# Reading an antibody interface with Phage Tail Protein X

The starting design is an antibody Fv directed at Phage Tail Protein X from Pseudovibrio.

Target: MSTKITVTGEGITLDLLLVRVHGWKGQDLITEALSLNPGIAAEGALLTAGREVLIPDMPSETTTTPEPTIDLFG

Starting design: VH: QVQLVQSGAEVRKPGASVKVSCKASGDSFSKYAYSWVRQAPGQGLEWMGSILLVLRYIAYAQKFQGRVTITADESTSTAYMELSSLRSEDTAIYYCARAGQDGLTADSWGKGTLVTVSS VL: DIQMTQSPSTLSASIGDRVTITCRASEGIYNLLAWYQQKPGKAPKLLIYKASTLQSGAPSRFSGSGSGTDFTLTISSLQPDDFATYYCQQVLSNPETFGGGTKLEIK

Structure prediction before any mutation:
């Protein structure tokens, strides 16, 4: 579903939050995150402290490819 | 496994600047985040700032805002930290560190660069 | 800034002991917390990230727990290699603050 995170401090962007919660793969969720947070793109790149942000869950096994650093099936 | 090779020890007078380099080897430089963390003698760790290359994002601790500049040169796979208007309390070991592929926390660290600020 | 308070600041323990170190955040940081080990003259080494996930290559006797504001690092059976200083770090917000450290000494 999603995780609610309240922005603290300064210099926080949506894509940074996605990476902090999910690692580099969190970048793949930017479109879903924008959909979960109507109007957030219009607020500018920097999120205001106190802004509640819904962070999507990582889809199970959904990645761009099964990927160069983990090749279990060679 | 990445190796982070930092530039050598520096001695500076108060008011001067210092620029420390951190060359990454072995992995794709632009996929990662690089952080600068310092440790004064006998003290704990203090985060100074980070550059997240793929996000084109740079952040600094407010304590250092205006005195610290973090940059990167992708052609040489080198991150840099420059600290200006040095004070004696800036004497510390300066570490560069790389966040791993999960982007969260520093899984690789340089050996540190000692910067001594003395009159 | 989010303050990270570690306790105790110094801990004496014997080989084989179960050791617990705590870290408290001044505000909720979810599970966005890391633990590092640092030996004298060396750079820190990542042990635990996301509060409870063991870093690849770290010994399985290390475990982490907690969420929100209260976190613990546990060493189930202390080994000679474990005498070091341990730091927590929150990675939710800038500045990504470290705790003050816990020095683990041989008793």
């Amino acid at each position: 579903m999603s995780t609610k995170i309240t922005v603290t401090g300064e210099g926080i962007t949506l894509d940074l939050l996605l990476v902090r919660v999910h690692g580099w793969k969190g970048q793949d969720l930017i479109t879903e995150a924008l959909s979960l947070n109507p109007g957030i793109a219009a607020e500018g790149a920097l999120l205001t402290a106190g802004r509640e942000v819904l962070i999507p869950d990582m889809p199970s096994e959904t990645t761009t490819t099964p990927e160069p650093t983990i090749d279990l099936f060679g | 496994q990445v190796q982070l090779v930092q530039s050598g020890a520096e001695v500076r007078k108060p008011g001067a600047s210092v620029k420390v380099s951190c060359k990454a080897s072995g992995d794709s430089f632009s996929k990662y985040a690089y952080s600068w963390v310092r440790q004064a003698p006998g003290q704990g760790l203090e985060w100074m700032g980070s550059i997240l290359l793929v996000l084109r994002y740079i952040a600094y601790a407010q304590k250092f805002q205006g005195r610290v500049t973090i940059t990167a040169d992708e052609s040489t796979s080198t991150a840099y930290m420059e600290l200006s208007s040095l004070r004696s309390e800036d004497t510390a070991i300066y570490y560069c560190a790389r966040a791993g592929q999960d982007g969260l926390t520093a899984d690789s660290w340089g050996k540190g660069t000692l910067v001594t600020v003395s009159s | 800034d989010i303050q990270m308070t570690q306790s105790p600041s110094t801990l004496s323990a014997s080989i084989g002991d179960r050791v617990t170190i705590t870290c408290r955040a001044s505000e909720g940081i979810y599970n966005l917390l890391a633990w590092y080990q640092q030996k004298p003259g060396k750079a820190p080494k990542l042990l635990i990230y996301k509060a409870s996930t063991l870093q690849s290559g770290a010994p399985s006797r290390f475990s982490g727990s907690g969420s929100g504001t209260d976190f613990t690092l546990t060493i189930s059976s202390l080994q000679p290699d474990d005498f070091a200083t341990y730091y927590c770090q929150q990675v939710l917000s800038n500045p990504e603050t470290f705790g003050g450290g816990t020095k683990l000494e041989i008793k």

Every structure and binding effect here is computed, not measured. Numbering runs sequentially along each chain, and residues without a heavy-chain or light-chain label belong to the target.

The heavy chain gathers around Trp24 and the helical residues Asp15, Leu16 and Gln27. The light chain reaches the strand at Ile5 and the loop at Thr8, and surrounds Arg20, which forms a salt bridge with light-chain Glu96.

Each step mutates the template, the best design so far. Mutations carry forward only when the variant becomes the new template.

## Step 1

Q: Heavy-chain Leu55, in CDR-H2, rests against Asp15 and Gln27. Is L55F predicted to hurt binding?

A: Yes, predicted binding suffers. No reliable pose emerges, but a rigid aromatic ring may fit this helical surface less well than leucine.

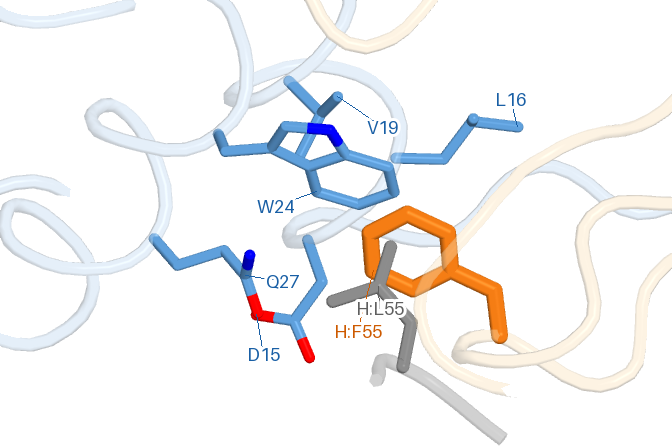
Heavy-chain L55F near Asp15, Leu16 and Gln27, with the old side chain gray, the new one orange and target residues blue. Here and below, any dashes link polar atoms that lie close in one sampled model; a bond that most other predictions lack is treated as absent in the text.

## Step 2

Q: Heavy-chain Tyr57 (CDR-H2) hydrogen-bonds to the Gly11 backbone and contacts Gly11, Thr13 and Leu16. Light-chain Lys50 (CDR-L2) hydrogen-bonds to the Val21 backbone. How would you rate heavy-chain Y57W with light-chain K50Q?

A: Very harmful, the prediction says, and the pose is uncertain. Both mutations alter a backbone-binding side chain, so either could be responsible.

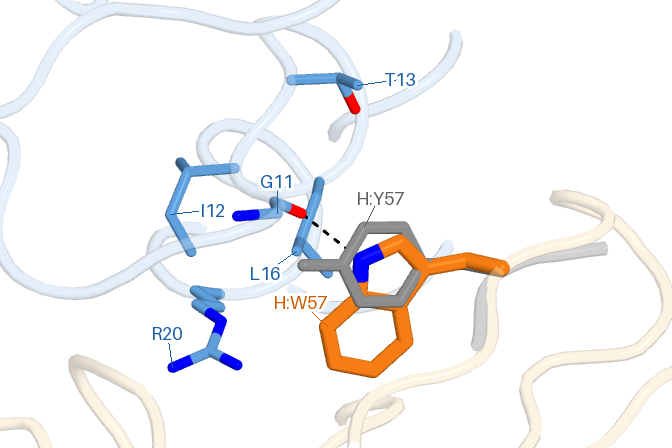
Heavy-chain Y57W near Gly11, Thr13 and Leu16.

## Step 3

Q: Heavy-chain Tyr57 lies against Gly11, Thr13 and Leu16, while light-chain Glu27 (CDR-L1) only grazes Thr8. Which way does predicted affinity move with heavy-chain Y57R plus light-chain E27M?

A: Downward, with no dependable pose. Losing the tyrosine's ring and hydroxyl is a plausible cause, though this pair cannot establish it.

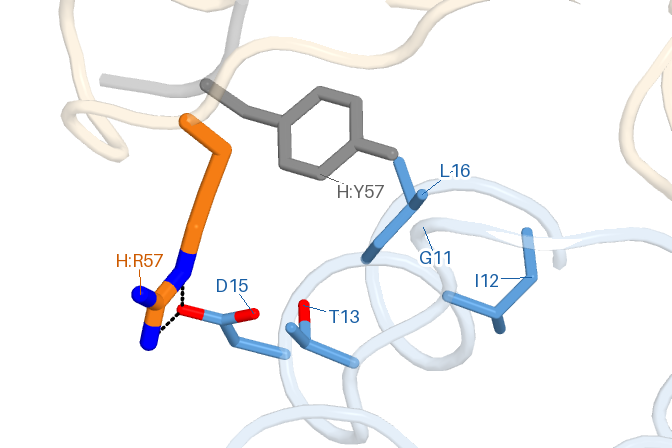
Heavy-chain Y57R near Gly11, Thr13 and Leu16.

## Step 4

Q: Light-chain Glu27 skims Thr8, and light-chain Leu92 (CDR-L3) bonds to Arg20 through its backbone. True or false: the variant with E27F and L92I binds about as well as the template?

A: False; it is predicted to bind better and becomes the template. Light-chain Phe27 lies against Thr6 and Thr8, while light-chain Ile92 keeps the Arg20 bond and adds contact with Ile5. Nearby, light-chain Ser93 gains a bond to the Thr8 backbone, and light-chain Tyr30 trades its Thr6 bond for contact with Thr3. Heavy-chain Tyr57 leaves Thr13. Better nonpolar coverage of the strand probably helps, but neither mutation can take sole credit.

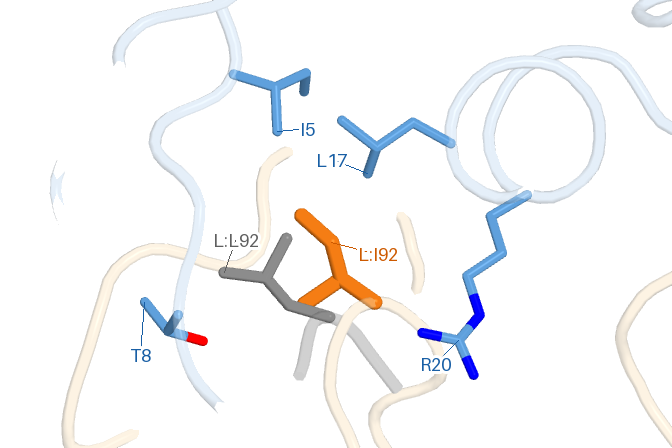
Light-chain L92I near Ile5, Thr8 and Arg20.

## Step 5

Q: Heavy-chain Gln101, in CDR-H3, makes no consistent target contact in this template. Should Q101E be expected to hurt binding?

A: No, it is essentially neutral in the prediction, so the template stands. The glutamate merely brushes Gly23 and Trp24, apparently too lightly for its charge to matter.

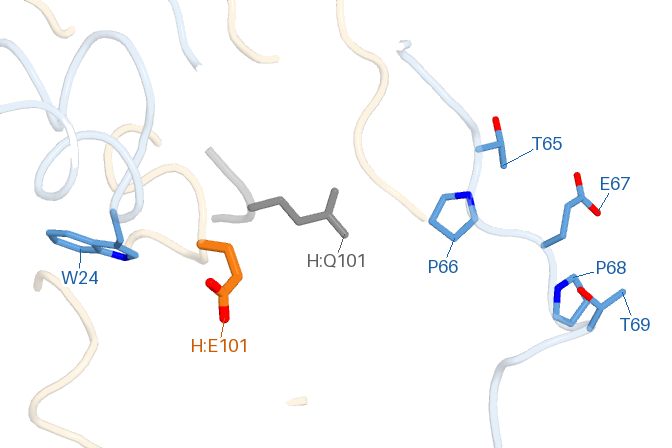
Heavy-chain Q101E near Trp24.

## Step 6

Q: Heavy-chain Leu55 now nestles against Leu16, Val19 and Gln27. How would you rate L55Y?

A: Strongly harmful to predicted binding. The pose is unresolved, but tyrosine follows phenylalanine in suggesting that this largely nonpolar patch suits a compact aliphatic side chain.

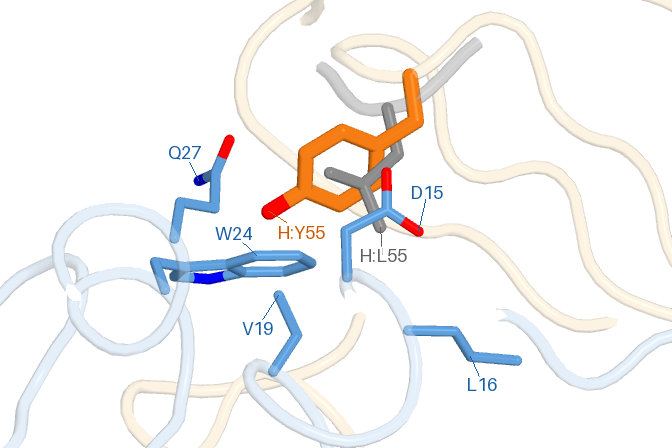
Heavy-chain L55Y, laid onto the earlier design's pose, near Leu16, Val19 and Gln27.

## Step 7

Q: Light-chain Tyr30 (CDR-L1) hydrogen-bonds to Thr3 and covers Thr3 and Ile5; light-chain Lys50 bonds to the Val21 backbone. Where does computed affinity go with Y30M and K50I?

A: Sharply downward, with no trustworthy pose. Neither new side chain can replace the original hydrogen bond, which may explain the drop, though their shares are unknown.

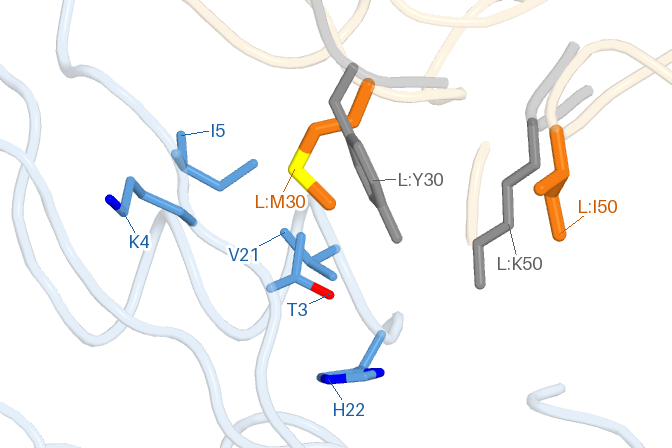
Light-chain Y30M and K50I, laid onto the earlier design's pose, near Thr3, Ile5 and Val21.

## Step 8

Q: Light-chain Ile92 touches Ile5 and bonds to Arg20 through its backbone. True or false: the I92V variant and the template bind about equally?

A: False; the variant is predicted to bind far worse and cannot be placed reliably. Valine, a carbon smaller than isoleucine or the original leucine, may underfill the space. The contacts alone do not explain so large a loss.

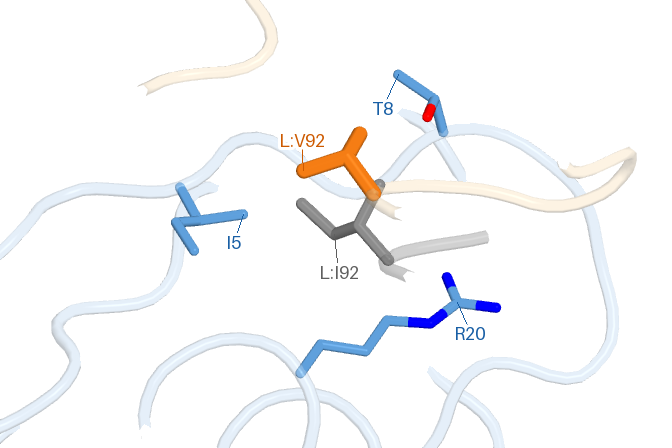
Light-chain I92V near Ile5, Thr8 and Arg20.

## Step 9

Q: Light-chain Lys50 holds the Val21 backbone, and light-chain Asn94 (CDR-L3) hydrogen-bonds to Arg20 and the Glu10 backbone. Does K50I with N94G hurt modelled binding?

A: Yes, severely, and the pose is in doubt. Both polar side chains disappear, and glycine may also loosen the loop; these effects cannot be separated.

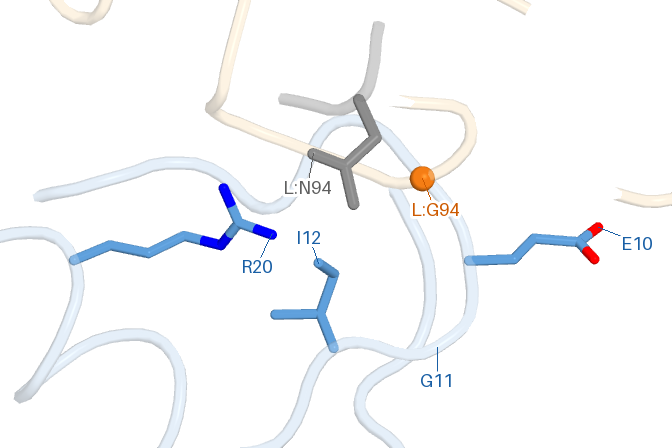
Light-chain N94G near Glu10 and Arg20.

## Step 10

Q: Heavy-chain Tyr57 bonds to the Gly11 backbone and touches Gly11 and Leu16. Heavy-chain Gly100 (CDR-H3) has no persistent contact here. What is your rating of Y57F with G100Y?

A: Very harmful, by prediction, with no convincing pose. Phenylalanine lacks the bonding hydroxyl, while a tyrosine in place of glycine could crowd or reshape CDR-H3. Either might account for it.

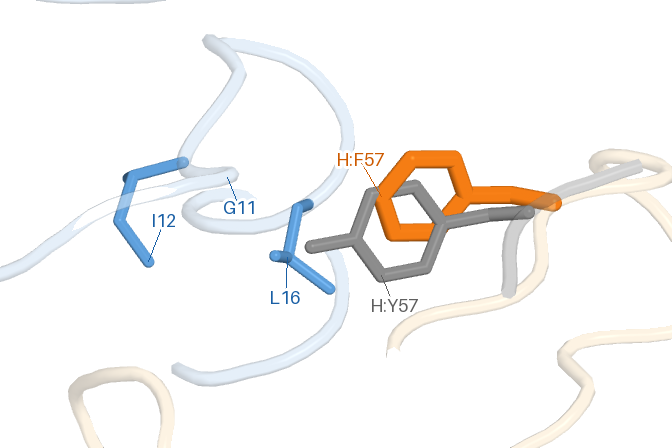
Heavy-chain Y57F near Gly11, Ile12 and Leu16.

## Step 11

Q: Heavy-chain Tyr57 still contacts Gly11 and Leu16. Which direction does predicted affinity take with Y57R alone?

A: Downward, again without a secure pose. This time the mutation is isolated. Arginine can donate hydrogen bonds, but probably cannot match a ring that both covers Leu16 and positions a hydroxyl at Gly11.

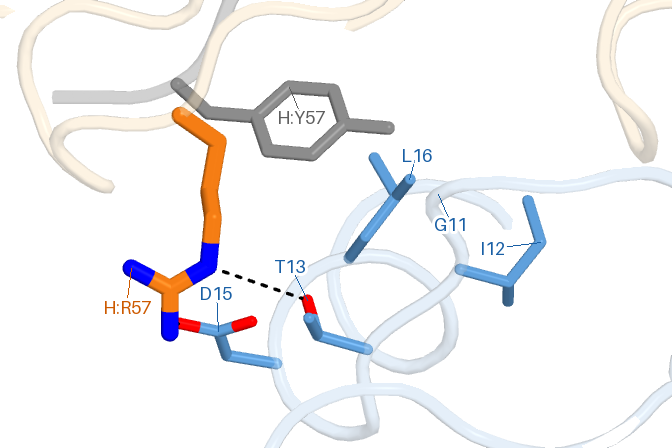
Heavy-chain Y57R near Gly11, Asp15 and Leu16.

## Step 12

Q: Heavy-chain Ala33, in CDR-H1, sits against Trp24. True or false: the A33V variant binds about as well as the template?

A: False; predicted binding is much worse. No clear pose results, but the space beside the tryptophan may be too tight for a branched side chain.

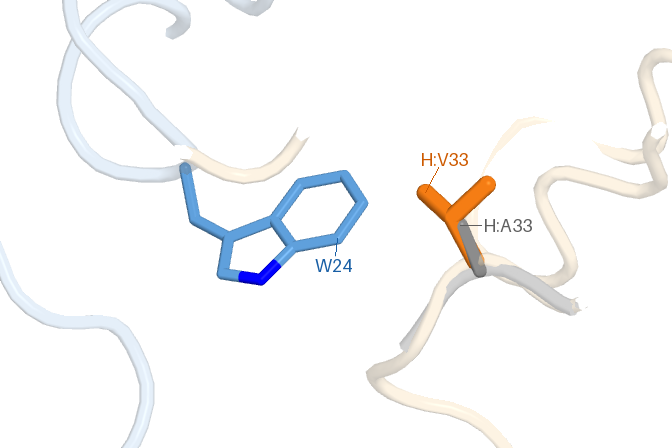
Heavy-chain A33V, laid onto the earlier design's pose, beside Trp24.

## Step 13

Q: Light-chain Tyr30 engages Thr3 and Ile5, while light-chain Asn94 links Glu10 and Arg20. Are Y30W and N94P together expected to hurt binding?

A: Yes, expected binding suffers greatly, and the pose is unreliable. Tryptophan adds bulk and drops the hydroxyl; proline removes the side-chain amide and constrains the backbone. Either could contribute.

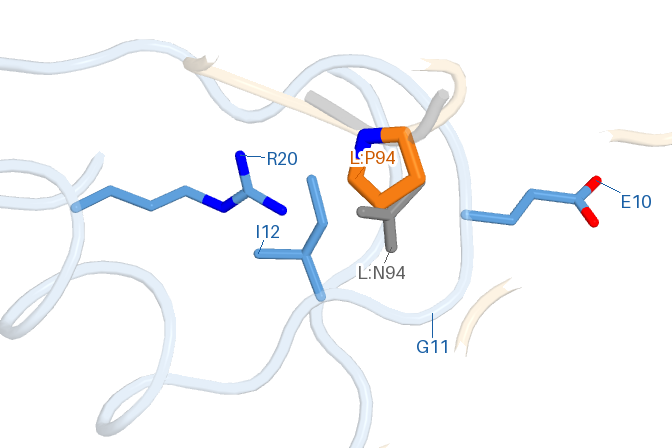
Light-chain N94P near Glu10, Gly11 and Arg20.

## Step 14

Q: Heavy-chain Leu52 (CDR-H2) scarcely reaches Leu16. Light-chain Ser93 (CDR-L3) touches Thr8 and hydrogen-bonds to its backbone and side chain. How would you rate heavy-chain L52I with light-chain S93T?

A: Beneficial, according to the prediction, and this becomes the template. Heavy-chain Ile52 meets Trp24. Light-chain Thr93 keeps the Thr8 contact and backbone bond but loses the side-chain bond, and light-chain Ile2, in the framework, now touches Thr8. Snugger packing at either site could explain the gain.

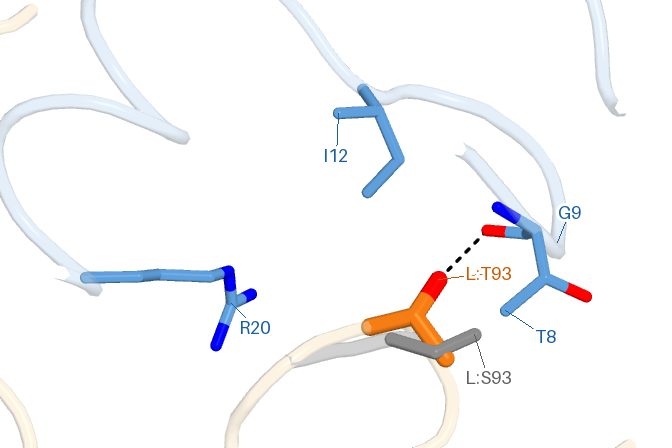
Light-chain S93T near Thr8, Gly9 and Arg20.

## Step 15

Q: In this template, heavy-chain Leu55 contacts Asp15, Leu16 and Gln27. Which way does computed affinity move with L55F?

A: Steeply downward, with no settled pose. The mutations adopted since step 1 do not seem to have made a ring any more welcome.

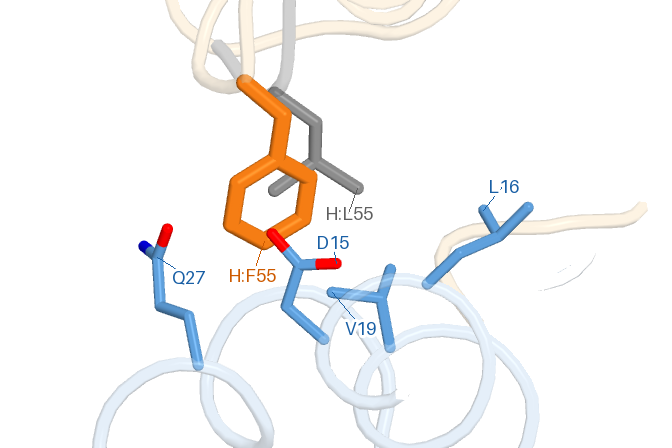
Heavy-chain L55F near Asp15, Leu16, Val19 and Gln27.

## Step 16

Q: Heavy-chain Leu55 rests on Asp15, Leu16 and Gln27, and heavy-chain Gln101 grazes Trp24. True or false: L55F with Q101E binds about as well as the template?

A: False; it is predicted to bind far worse. Heavy-chain Phe55 keeps leucine's partners and adds Val19, while heavy-chain Glu101 brushes Gly23 and Trp24. These contacts do not explain the loss, but the earlier single mutations point to L55F. Touching more of the target need not mean fitting it better.

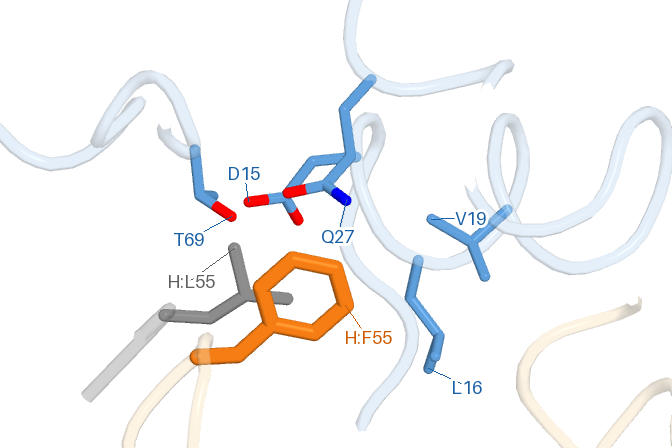
Heavy-chain L55F near Asp15, Leu16, Val19 and Gln27.

## Step 17

Q: Light-chain Val91, in CDR-L3, hydrogen-bonds to Arg20 through its backbone. Is V91Q predicted to hurt binding?

A: No, predicted binding improves, making this the template. The backbone bond persists, and heavy-chain Tyr32 now meets Trp24. The glutamine gains no target contact itself, so its effect may be indirect, perhaps through how the loops settle.

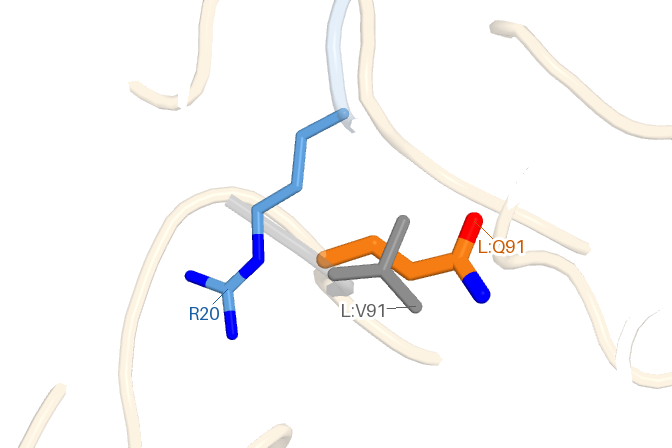
Light-chain V91Q beside Arg20.

## The best design

The step 17 variant is the best overall, carrying heavy-chain L52I and light-chain E27F, V91Q, L92I and S93T. It is predicted to bind far better than the starting design, though confidence in its modelled interface is only moderate.

Final design: VH: QVQLVQSGAEVRKPGASVKVSCKASGDSFSKYAYSWVRQAPGQGLEWMGSIILVLRYIAYAQKFQGRVTITADESTSTAYMELSSLRSEDTAIYYCARAGQDGLTADSWGKGTLVTVSS VL: DIQMTQSPSTLSASIGDRVTITCRASFGIYNLLAWYQQKPGKAPKLLIYKASTLQSGAPSRFSGSGSGTDFTLTISSLQPDDFATYYCQQQITNPETFGGGTKLEIK

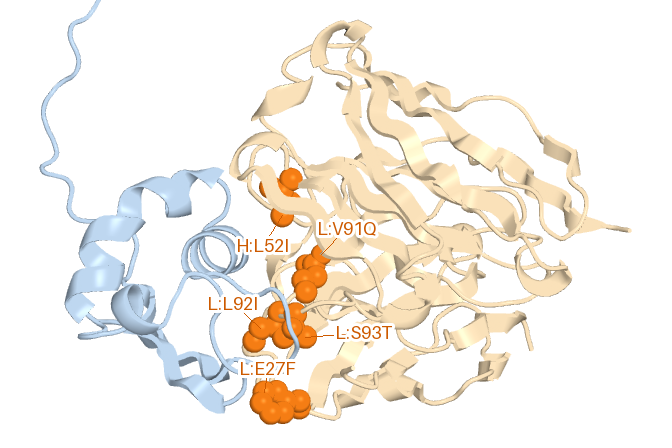
The whole final complex, with the target pale blue, the binder pale orange and side chains that differ from the start as orange spheres.

## What the target wants

Around Trp24, the predictions favor close packing from heavy-chain Tyr32, Ile52, Val54 and Leu104, with a small alanine at heavy-chain position 33. Beside Leu16, they favor leucine at heavy-chain position 55 and tyrosine at 57, whose hydroxyl can reach the Gly11 backbone.

At Arg20, the favored design offers a salt bridge from light-chain Glu96, a hydrogen bond from light-chain Asn94, and backbone bonds from light-chain Gln91 and Ile92. From Thr3 to Thr8, it uses the rings of light-chain Phe27 and Tyr30 alongside light-chain Ile92 and Thr93. Keeping light-chain Tyr30, Lys50 and Asn94 looks prudent, although each was mutated only in combination.

The predictions weigh against aromatic rings at heavy-chain position 55, arginine at heavy-chain 57, and valine at heavy-chain 33 or light-chain 92. They favor closely fitted nonpolar packing that leaves the polar links to Arg20 and the target's backbone intact.